Client: The target is the ribonuclease P protein component from Bacteroidota: MSFSYPKKEKLKSQKLIEKLFSEGKSIGAYPLRIVYLKSNFEDDTRFKTGVSVSKRNFKNAVDRNHIKRLLREAYRLNKAVYFNNILSSYALMILYIGKDGTDFESINTKMKDLLDAFSKKVSETK

The starting nanobody, numbered sequentially rather than by an antibody scheme, is: EVQLVESGGGLVQAGGSLRLSCVASGITIKNAWMAWYRQPPGNERDWVATIIDNFTKYADSVKGRFTVSRDNAKNTLYLQMNSLEPEDTATYYCWDNEHDIWGQGTLVTVSS

A model of the two together, with the target as the first chain:
């Protein structure tokens, strides 16, 4: 399992992002929410993941970029543990929906909760 | 009973503006995943915009011209449409993702 978050695993396709927000589903673990859509990728990538912070809650780009960095770091450190048993491929967007500033410890704790809930939801059989 | 009721449609000249409303009853839409779709005459329903909590996303065809918003006190979803084009002519629907509930639609006609 890798702790890296390489360029090929980053959600960048505008078409796929639109499909994610038009056809996807979500799970929350306040102050985080994950939007997900089962997908197929040509390059054998299992997950393409992006992060986002609400401009309505954080008008300062510096503050948004700080939170995005915390989200990416927490995701990078935890994805291997929670994605181990997921068989299908997914497009993911992790949202920070909190209204207050945060720190890595808080984000990391909730990232574990979020990814655990996501993994359990998509690993369920019929 | 759960209901979504759209209003605010009508005839408008190209370049004009309209604001659509979607009033929810029987559920609260606070923090919910809500969306706007549109169905042009004789075509399939197309995604327009999504709001989840305070996050918004837009189809490329409307980005910069349309704004989705929510008034939690009124349990109402809005779509502000500016710089309207004839291609925006459609019946506009609001949708609640969690309950898979659609409104009845409101017709918007943009004349050139």
């Amino acid at each position: 399992m890798s702790f890296s978050y390489p360029k090929k695993e980053k959600l960048k396709s505008q078409k796929l992002i639109e499909k994610l927000f038009s056809e996807g589903k979500s799970i929350g673990a306040y102050p985080l929410r994950i939007v997900y859509l089962k997908s197929n990728f040509e390059d054998d990538t299992r997950f393409k993941t992006g992060v986002s912070v609400s401009k309505r809650n954080f008008k300062n780009a510096v503050d948004r970029n700080h939170i995005k960095r915390l989200l990416r770091e927490a995701y990078r450190l935890n994805k291997a543990v929670y994605f181990n048993n997921i068989l299908s491929s997914y497009a993911l967007m992790i949202l920070y929906i909190g209204k207050d500033g945060t720190d890595f410890e808080s984000i990391n704790t909730k990232m574990k909760d979020l990814l655990d809930a996501f993994s359990k939801k998509v690993s369920e059989t019929k | 009973e759960v209901q979504l009721v759209e209003s605010g449609g009508g005839l408008v000249q190209a370049g004009g503006s309209l604001r659509l409303s979607c009033v929810a009853s029987g559920i609260t839409i606070k923090n919910a995943w809500m969306a706007w779709y549109r169905q042009p005459p004789g075509n399939e329903r197309d995604w327009v915009a999504t709001i989840i909590d305070n996050f918004t996303k837009y189809a490329d065809s409307v980005k910069g011209r349309f704004t989705v918003s929510r008034d939690n006190a009124k349990n109402t979803l809005y779509l502000q449409m500016n710089s309207l084009e004839p291609e925006d002519t459609a019946t506009y629907y609001c949708w609640d993702n969690e309950h898979d509930i659609w409104g009845q639609g409101t017709l918007v006609t943009v004349s050139s």

Consultant: All structures and binding outcomes here are computed predictions, not experimental measurements.

Client: The first candidate is T50I/T56H, in CDR2. Binder Thr50 lies against target Phe21 and hydrogen-bonds to its backbone, while binder Thr56 grazes target Arg56.

Consultant: It is predicted to bind far worse than the starting design, which remains our reference. No reliable pose emerges. Isoleucine lacks threonine's hydrogen-bonding hydroxyl, a plausible cause, though either swap could be responsible.

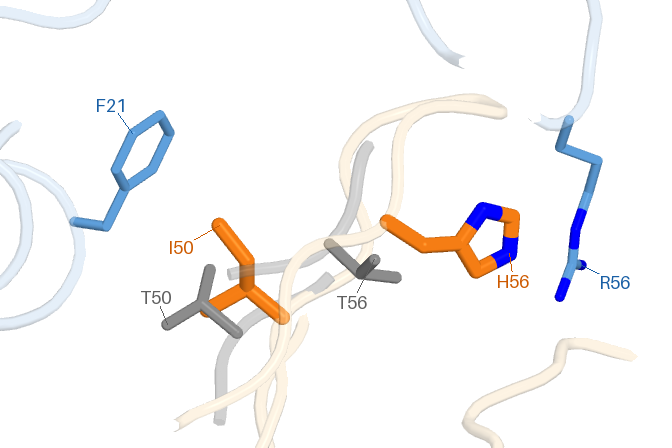
T50I/T56H beside target Phe21 and Arg56, with old side chains gray, new ones orange and target residues blue. Here and below, any dashes link polar atoms that lie close in one sampled model; only those that persist from model to model count as bonds in the text.

Client: What about D53K? Binder Asp53, in CDR2, forms a salt bridge with target Arg33 and touches target Ile97.

Consultant: Predicted affinity falls sharply, and the nanobody cannot be placed with confidence. Lysine probably turns attraction to the arginine into repulsion.

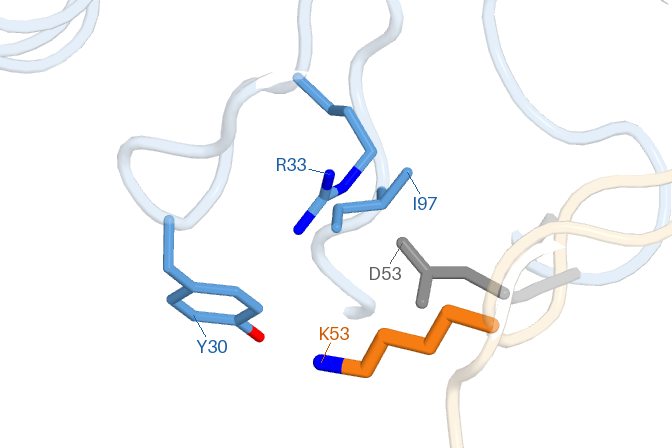
D53K with target Tyr30, Arg33 and Ile97.

Client: And D53L, replacing that same salt-bridging aspartate with a neutral side chain?

Consultant: The predicted effect is strongly negative, again without a dependable pose. Leucine brings no repelling charge, so losing the salt bridge seems costly in itself.

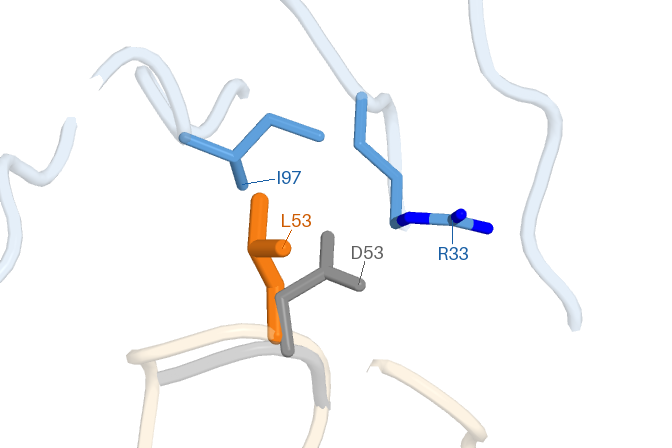
D53L overlaid on the reference pose, near target Arg33 and Ile97.

Client: T50D/K57M changes two CDR2 residues, Thr50 and Lys57, that both contact target Phe21.

Consultant: The modelled interface deteriorates severely, leaving no trustworthy contacts to read. Burying aspartate's charge beside an aromatic ring is probably expensive, although this pair does not separate the swaps.

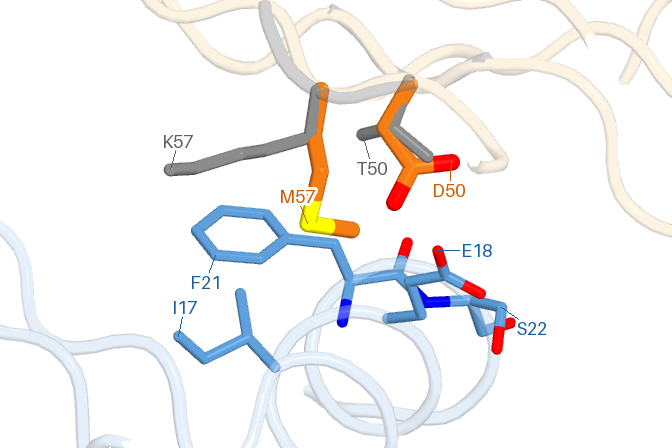
T50D/K57M overlaid on the reference pose, with target Ile17, Glu18, Phe21 and Ser22.

Client: How does N54Q/A59S fare? In CDR2, Asn54 rests against target Arg56 and hydrogen-bonds to target Asn57, while binder Ala59 just brushes target Glu18.

Consultant: Predicted affinity is about the same, so neither swap is kept. Glutamine preserves both contacts, presumably because it offers the same amide, and serine stays as peripheral as alanine.

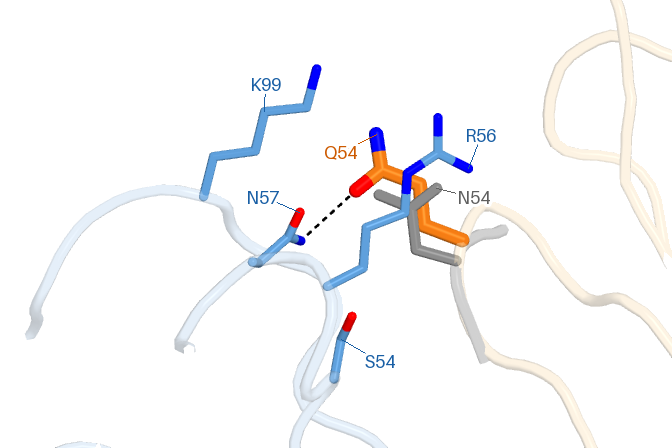
N54Q among target Ser54, Arg56, Asn57 and Lys99.

Client: Consider D53N/F55A. Binder Asp53 pairs with target Arg33, and Phe55, also in CDR2, sits against target Ser52 and Leu95.

Consultant: This candidate is predicted to bind much worse, with no convincing placement. Asparagine removes the charge and alanine removes the ring, and either loss might undermine the loop's hold.

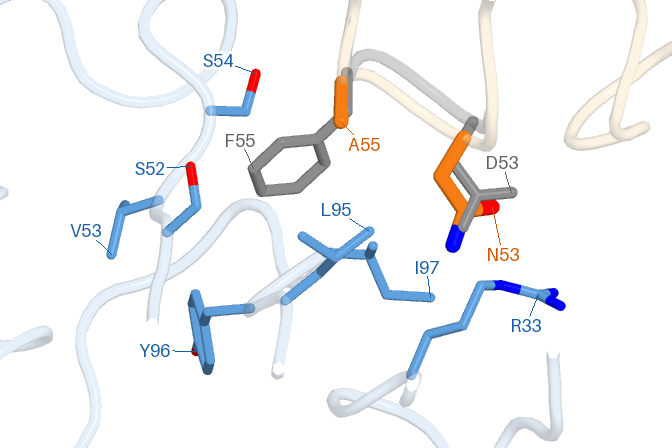
D53N/F55A overlaid on the reference pose, near target Arg33, Ser52, Leu95 and Ile97.

Client: What happens with I52F/F55L? Binder Ile52, in CDR2, contacts target Phe21 and Arg33, and binder Phe55 meets target Ser52 and Leu95.

Consultant: Predicted affinity falls steeply, and the pose becomes uncertain. Both positions remain hydrophobic, which suggests that shape matters at one or both.

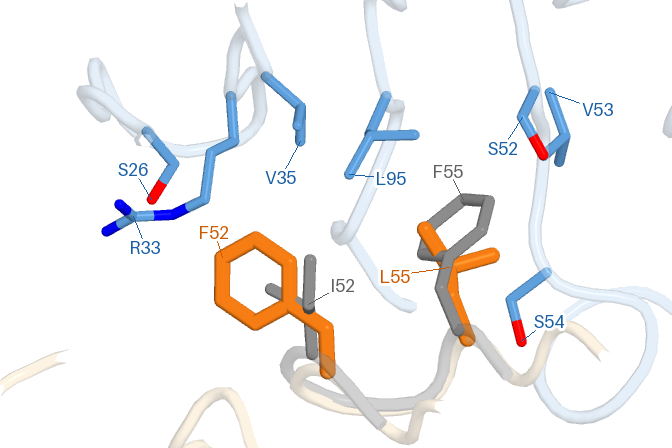
I52F/F55L with target Arg33, Val35, Ser52 and Leu95.

Client: Next is K30S/K57M. Lys30, in CDR1, has no lasting target contact, while binder Lys57 leans on target Phe21.

Consultant: The predicted effect is roughly neutral, and the reference stands. Serine finds no steady partner, and methionine keeps the ring contact, so lysine's charge appears dispensable there. That points to aspartate as the likelier problem in T50D/K57M.

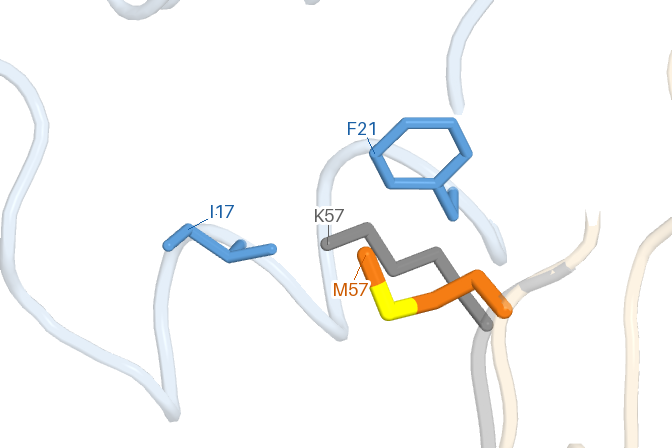
K57M beside target Ile17 and Phe21.

Client: And N54S, where the binder's asparagine contacts target Arg56 and Asn57?

Consultant: Predicted binding hardly changes, and the swap is not retained. Serine keeps the hydrogen bond to target Asn57 and adds a backbone one to target Ser54. Packing against target Arg56 disappears, as does binder Asp60's backbone bond to target Glu18, so gains and losses may cancel.

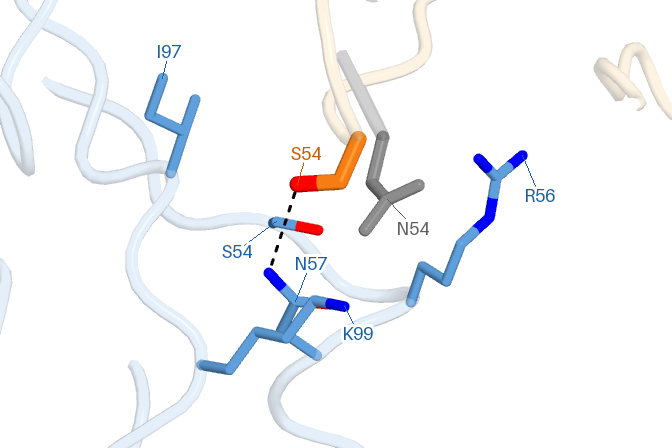
N54S with target Ser54, Arg56 and Asn57.

Client: What of W33F/I51L? Trp33, in CDR1, covers target Phe21, Gly24, Lys25, Ser26 and Val35. Ile51, in CDR2, only skims target Arg56.

Consultant: The modelled interface improves, and this becomes the reference. Phenylalanine touches just target Gly24 and Ser26, and leucine has no persistent contact. Binder Asn31 gains a backbone hydrogen bond to target Arg33, while binder Asp60 and Val68 lose theirs to target Glu18 and Arg56. The smaller ring may let CDR1 settle differently, but neither swap can take sole credit.

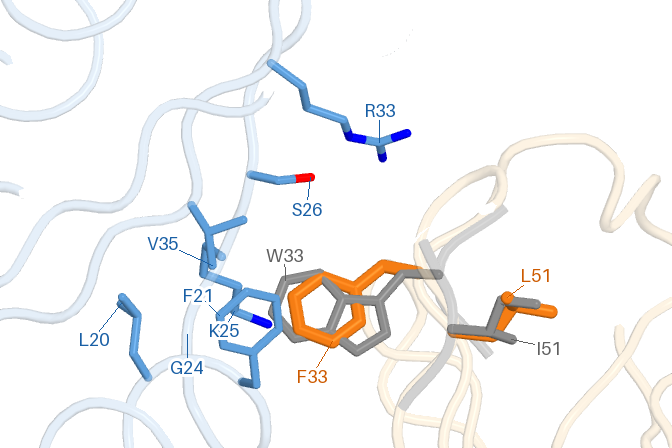
W33F/I51L near target Phe21, Gly24, Ser26, Arg33 and Val35.

Client: F33L then replaces the binder ring lying on target Gly24 and Ser26.

Consultant: It is predicted to bind far worse. Leucine makes only glancing contact with target Ser26, suggesting that this patch needs a broad, flat ring.

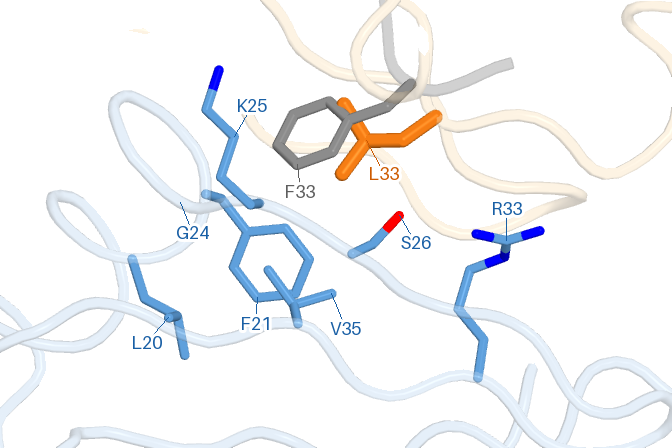
F33L facing target Phe21, Gly24, Ser26 and Val35.

Client: How about N31W? Asn31, in CDR1, has that backbone hydrogen bond to target Arg33.

Consultant: The predicted effect is heavily negative. Yet the bond survives, tryptophan reaches target Tyr30, and binder Phe33 adds target Val35. The contacts do not explain this result.

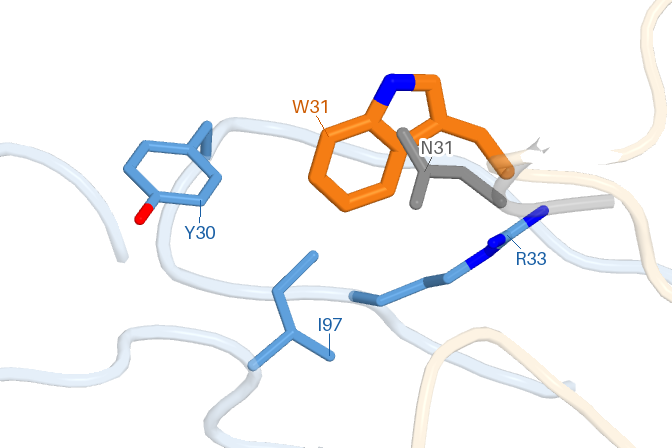
N31W beside target Tyr30, Arg33 and Ile97.

Client: In F33W/T56I, binder Phe33 starts against target Gly24 and Ser26, and binder Thr56 scarcely reaches target Arg56.

Consultant: Predicted affinity falls. Tryptophan regains its wider footprint, including target Phe21, Lys25 and Val35, while isoleucine stays marginal. This fits a preference for phenylalanine despite its fewer contacts, though T56I could contribute.

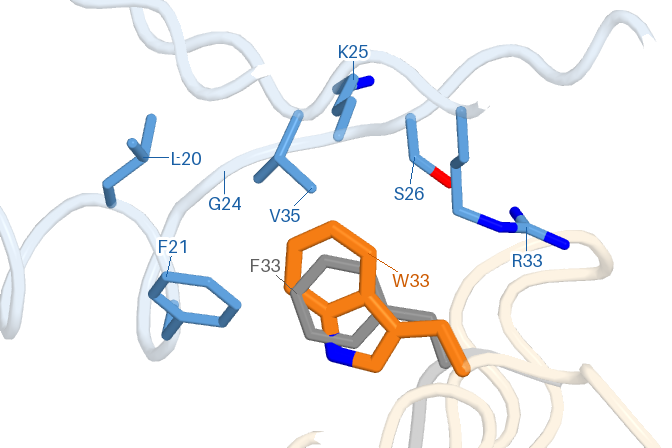
F33W with target Phe21, Gly24, Lys25, Ser26 and Val35.

Client: And N31Q/F55I? Binder Asn31 bonds to target Arg33, and binder Phe55 now spans target Ser52, Val53, Ser54 and Leu95.

Consultant: The modelled interface deteriorates. Glutamine keeps the backbone bond, but isoleucine loses target Ser52 and Val53. That reduced coverage may outweigh contacts gained elsewhere, although the glutamine's effect is not isolated.

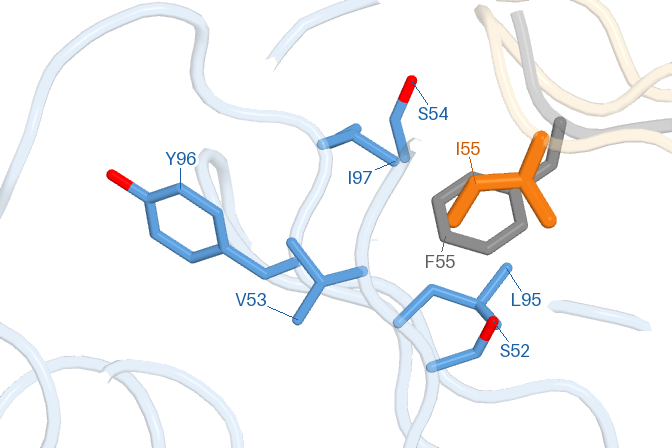
F55I against target Ser52, Val53, Ser54 and Leu95.

Client: What does K57F do? The binder's lysine lies along target Phe21.

Consultant: Predicted affinity rises, and the swap joins the reference. Phenylalanine meets the same target ring, and aromatic packing plausibly supplies something lysine and methionine do not. Elsewhere, binder Phe33 gains target Val35, binder Ile52 gains target Leu95, and binder Asn54 forms a backbone hydrogen bond with target Ser54.

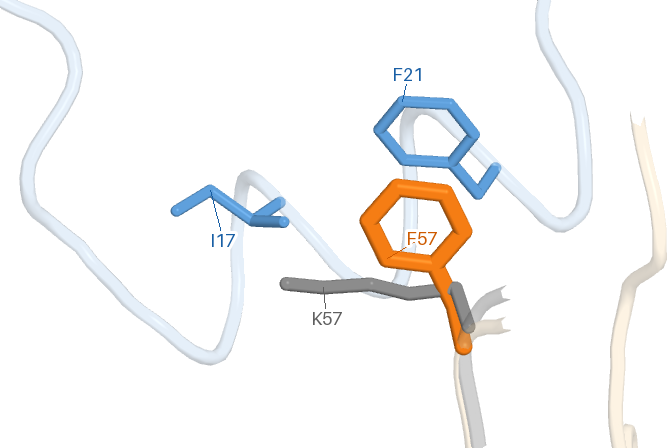
K57F next to target Ile17 and Phe21.

Client: Take I52H/N97Y. Binder Ile52 touches target Phe21, Arg33 and Leu95, and Asn97, in CDR3, hydrogen-bonds to the backbone of target Gly24.

Consultant: The pair is predicted to bind much worse, and no credible pose results. Histidine may be too polar for its surroundings, or tyrosine too bulky to replace asparagine's bond.

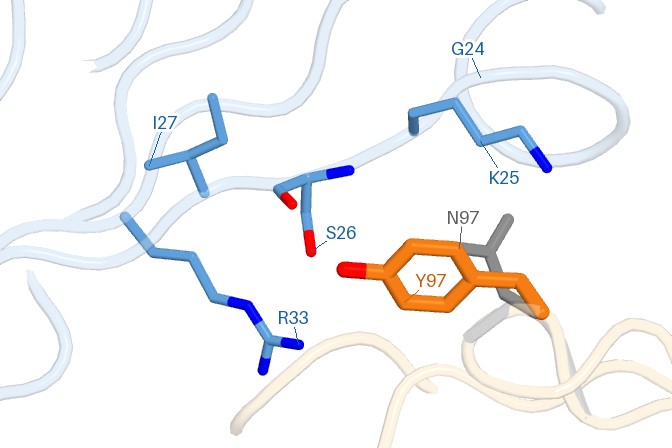
N97Y overlaid on the reference pose, near target Gly24, Lys25 and Ser26.

Client: What about F33Y/T50L? Binder Phe33 now contacts target Phe21, Gly24, Ser26 and Val35, while binder Thr50 bonds to target Phe21's backbone.

Consultant: There is a large fall in predicted affinity, with no reliable placement. Leucine cannot make threonine's hydrogen bond, and tyrosine's added hydroxyl may fit poorly. Either could be the cause.

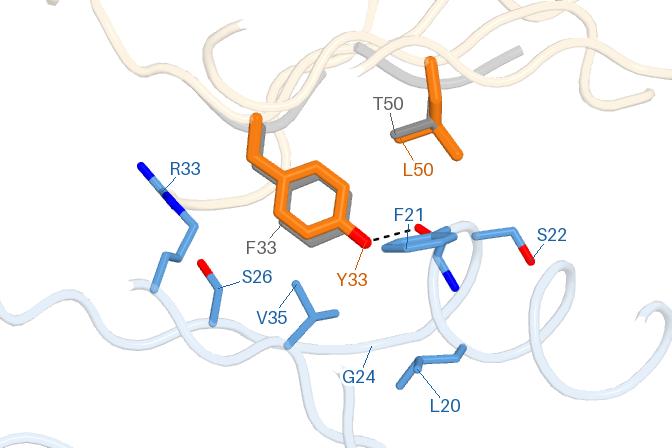
F33Y/T50L with target Phe21, Gly24, Ser26 and Val35.

Client: How does N54D/A59P compare? Binder Asn54 contacts target Ser54, Arg56 and Asn57, and binder Ala59 lightly touches target Glu18.

Consultant: The predicted effect is positive, so both swaps enter the reference. Aspartate loses the backbone bond to target Ser54, keeps the other two partners and adds a salt bridge to target Lys99. A negative charge plausibly suits this basic patch, where glutamine and serine bring no evident gain. Proline hardly touches the target, but might help by stiffening the backbone.

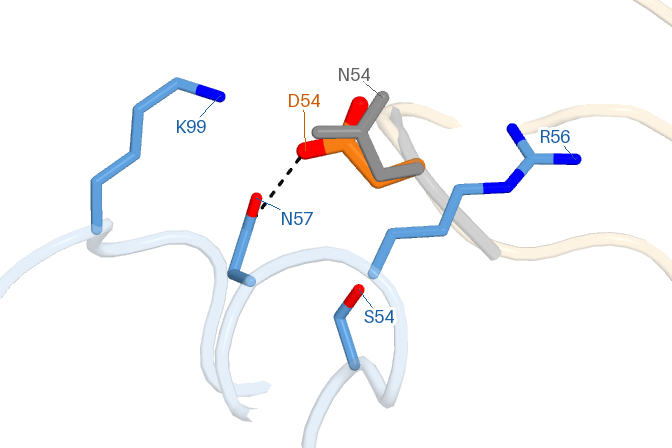
N54D among target Ser54, Arg56, Asn57 and Lys99.

Client: And T50F/F55N? Binder Thr50 holds target Phe21, and binder Phe55 covers target Ser52, Val53, Ser54, Leu95 and Tyr96.

Consultant: The modelled interface deteriorates drastically, and the pose is unresolved. Phenylalanine may crowd threonine's site while removing its hydrogen bond, and asparagine probably cannot replace a broad nonpolar face.

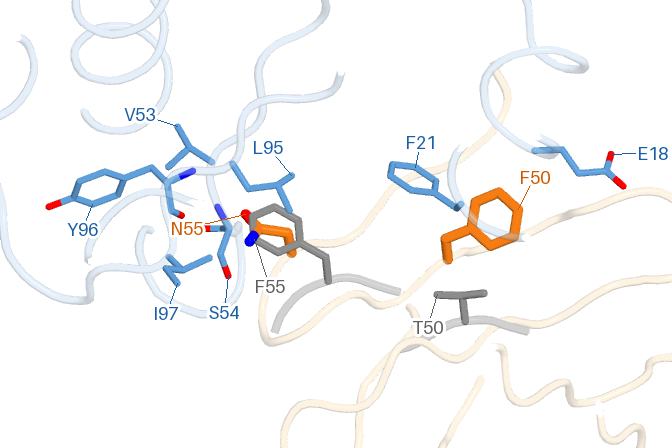
T50F/F55N near target Phe21, Val53, Ser54, Leu95 and Tyr96.

Client: Which design comes out best overall?

Consultant: The one carrying W33F/I51L/N54D/K57F/A59P. It is predicted to bind far better than the start, with a confidently modelled interface. Its sequence is: EVQLVESGGGLVQAGGSLRLSCVASGITIKNAFMAWYRQPPGNERDWVATLIDDFTFYPDSVKGRFTVSRDNAKNTLYLQMNSLEPEDTATYYCWDNEHDIWGQGTLVTVSS

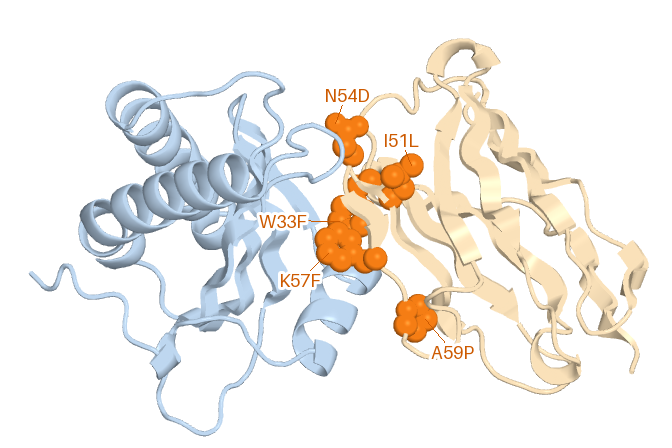
The final complex, with the target pale blue, the binder pale orange and side chains that differ from the start as orange spheres.

Client: So what does this target want from a binder?

Consultant: The predictions favor surrounding target Phe21 with well-fitted side chains: phenylalanines at binder positions 33 and 57, isoleucine at 52, and a small threonine at 50 that bonds to the target backbone. They also favor binder Phe55 across the strands carrying target Ser52 and Leu95. The evidence for positions 50, 52 and 55 comes only from paired swaps.

Around that core, they favor acids facing basic residues: binder Asp53 with target Arg33 and, less certainly, binder Asp54 with target Lys99. Binder Tyr37 and Asn97 add hydrogen bonds to the target backbone and binder Trp47 adds packing, though none is tested alone.

The binder changes to avoid, by these predictions, are removing or reversing the charge at 53, putting leucine at 33 or tryptophan at 31, and probably replacing Thr50 or shrinking Phe55. Suitable shape and charge appear to matter more than simply adding contacts.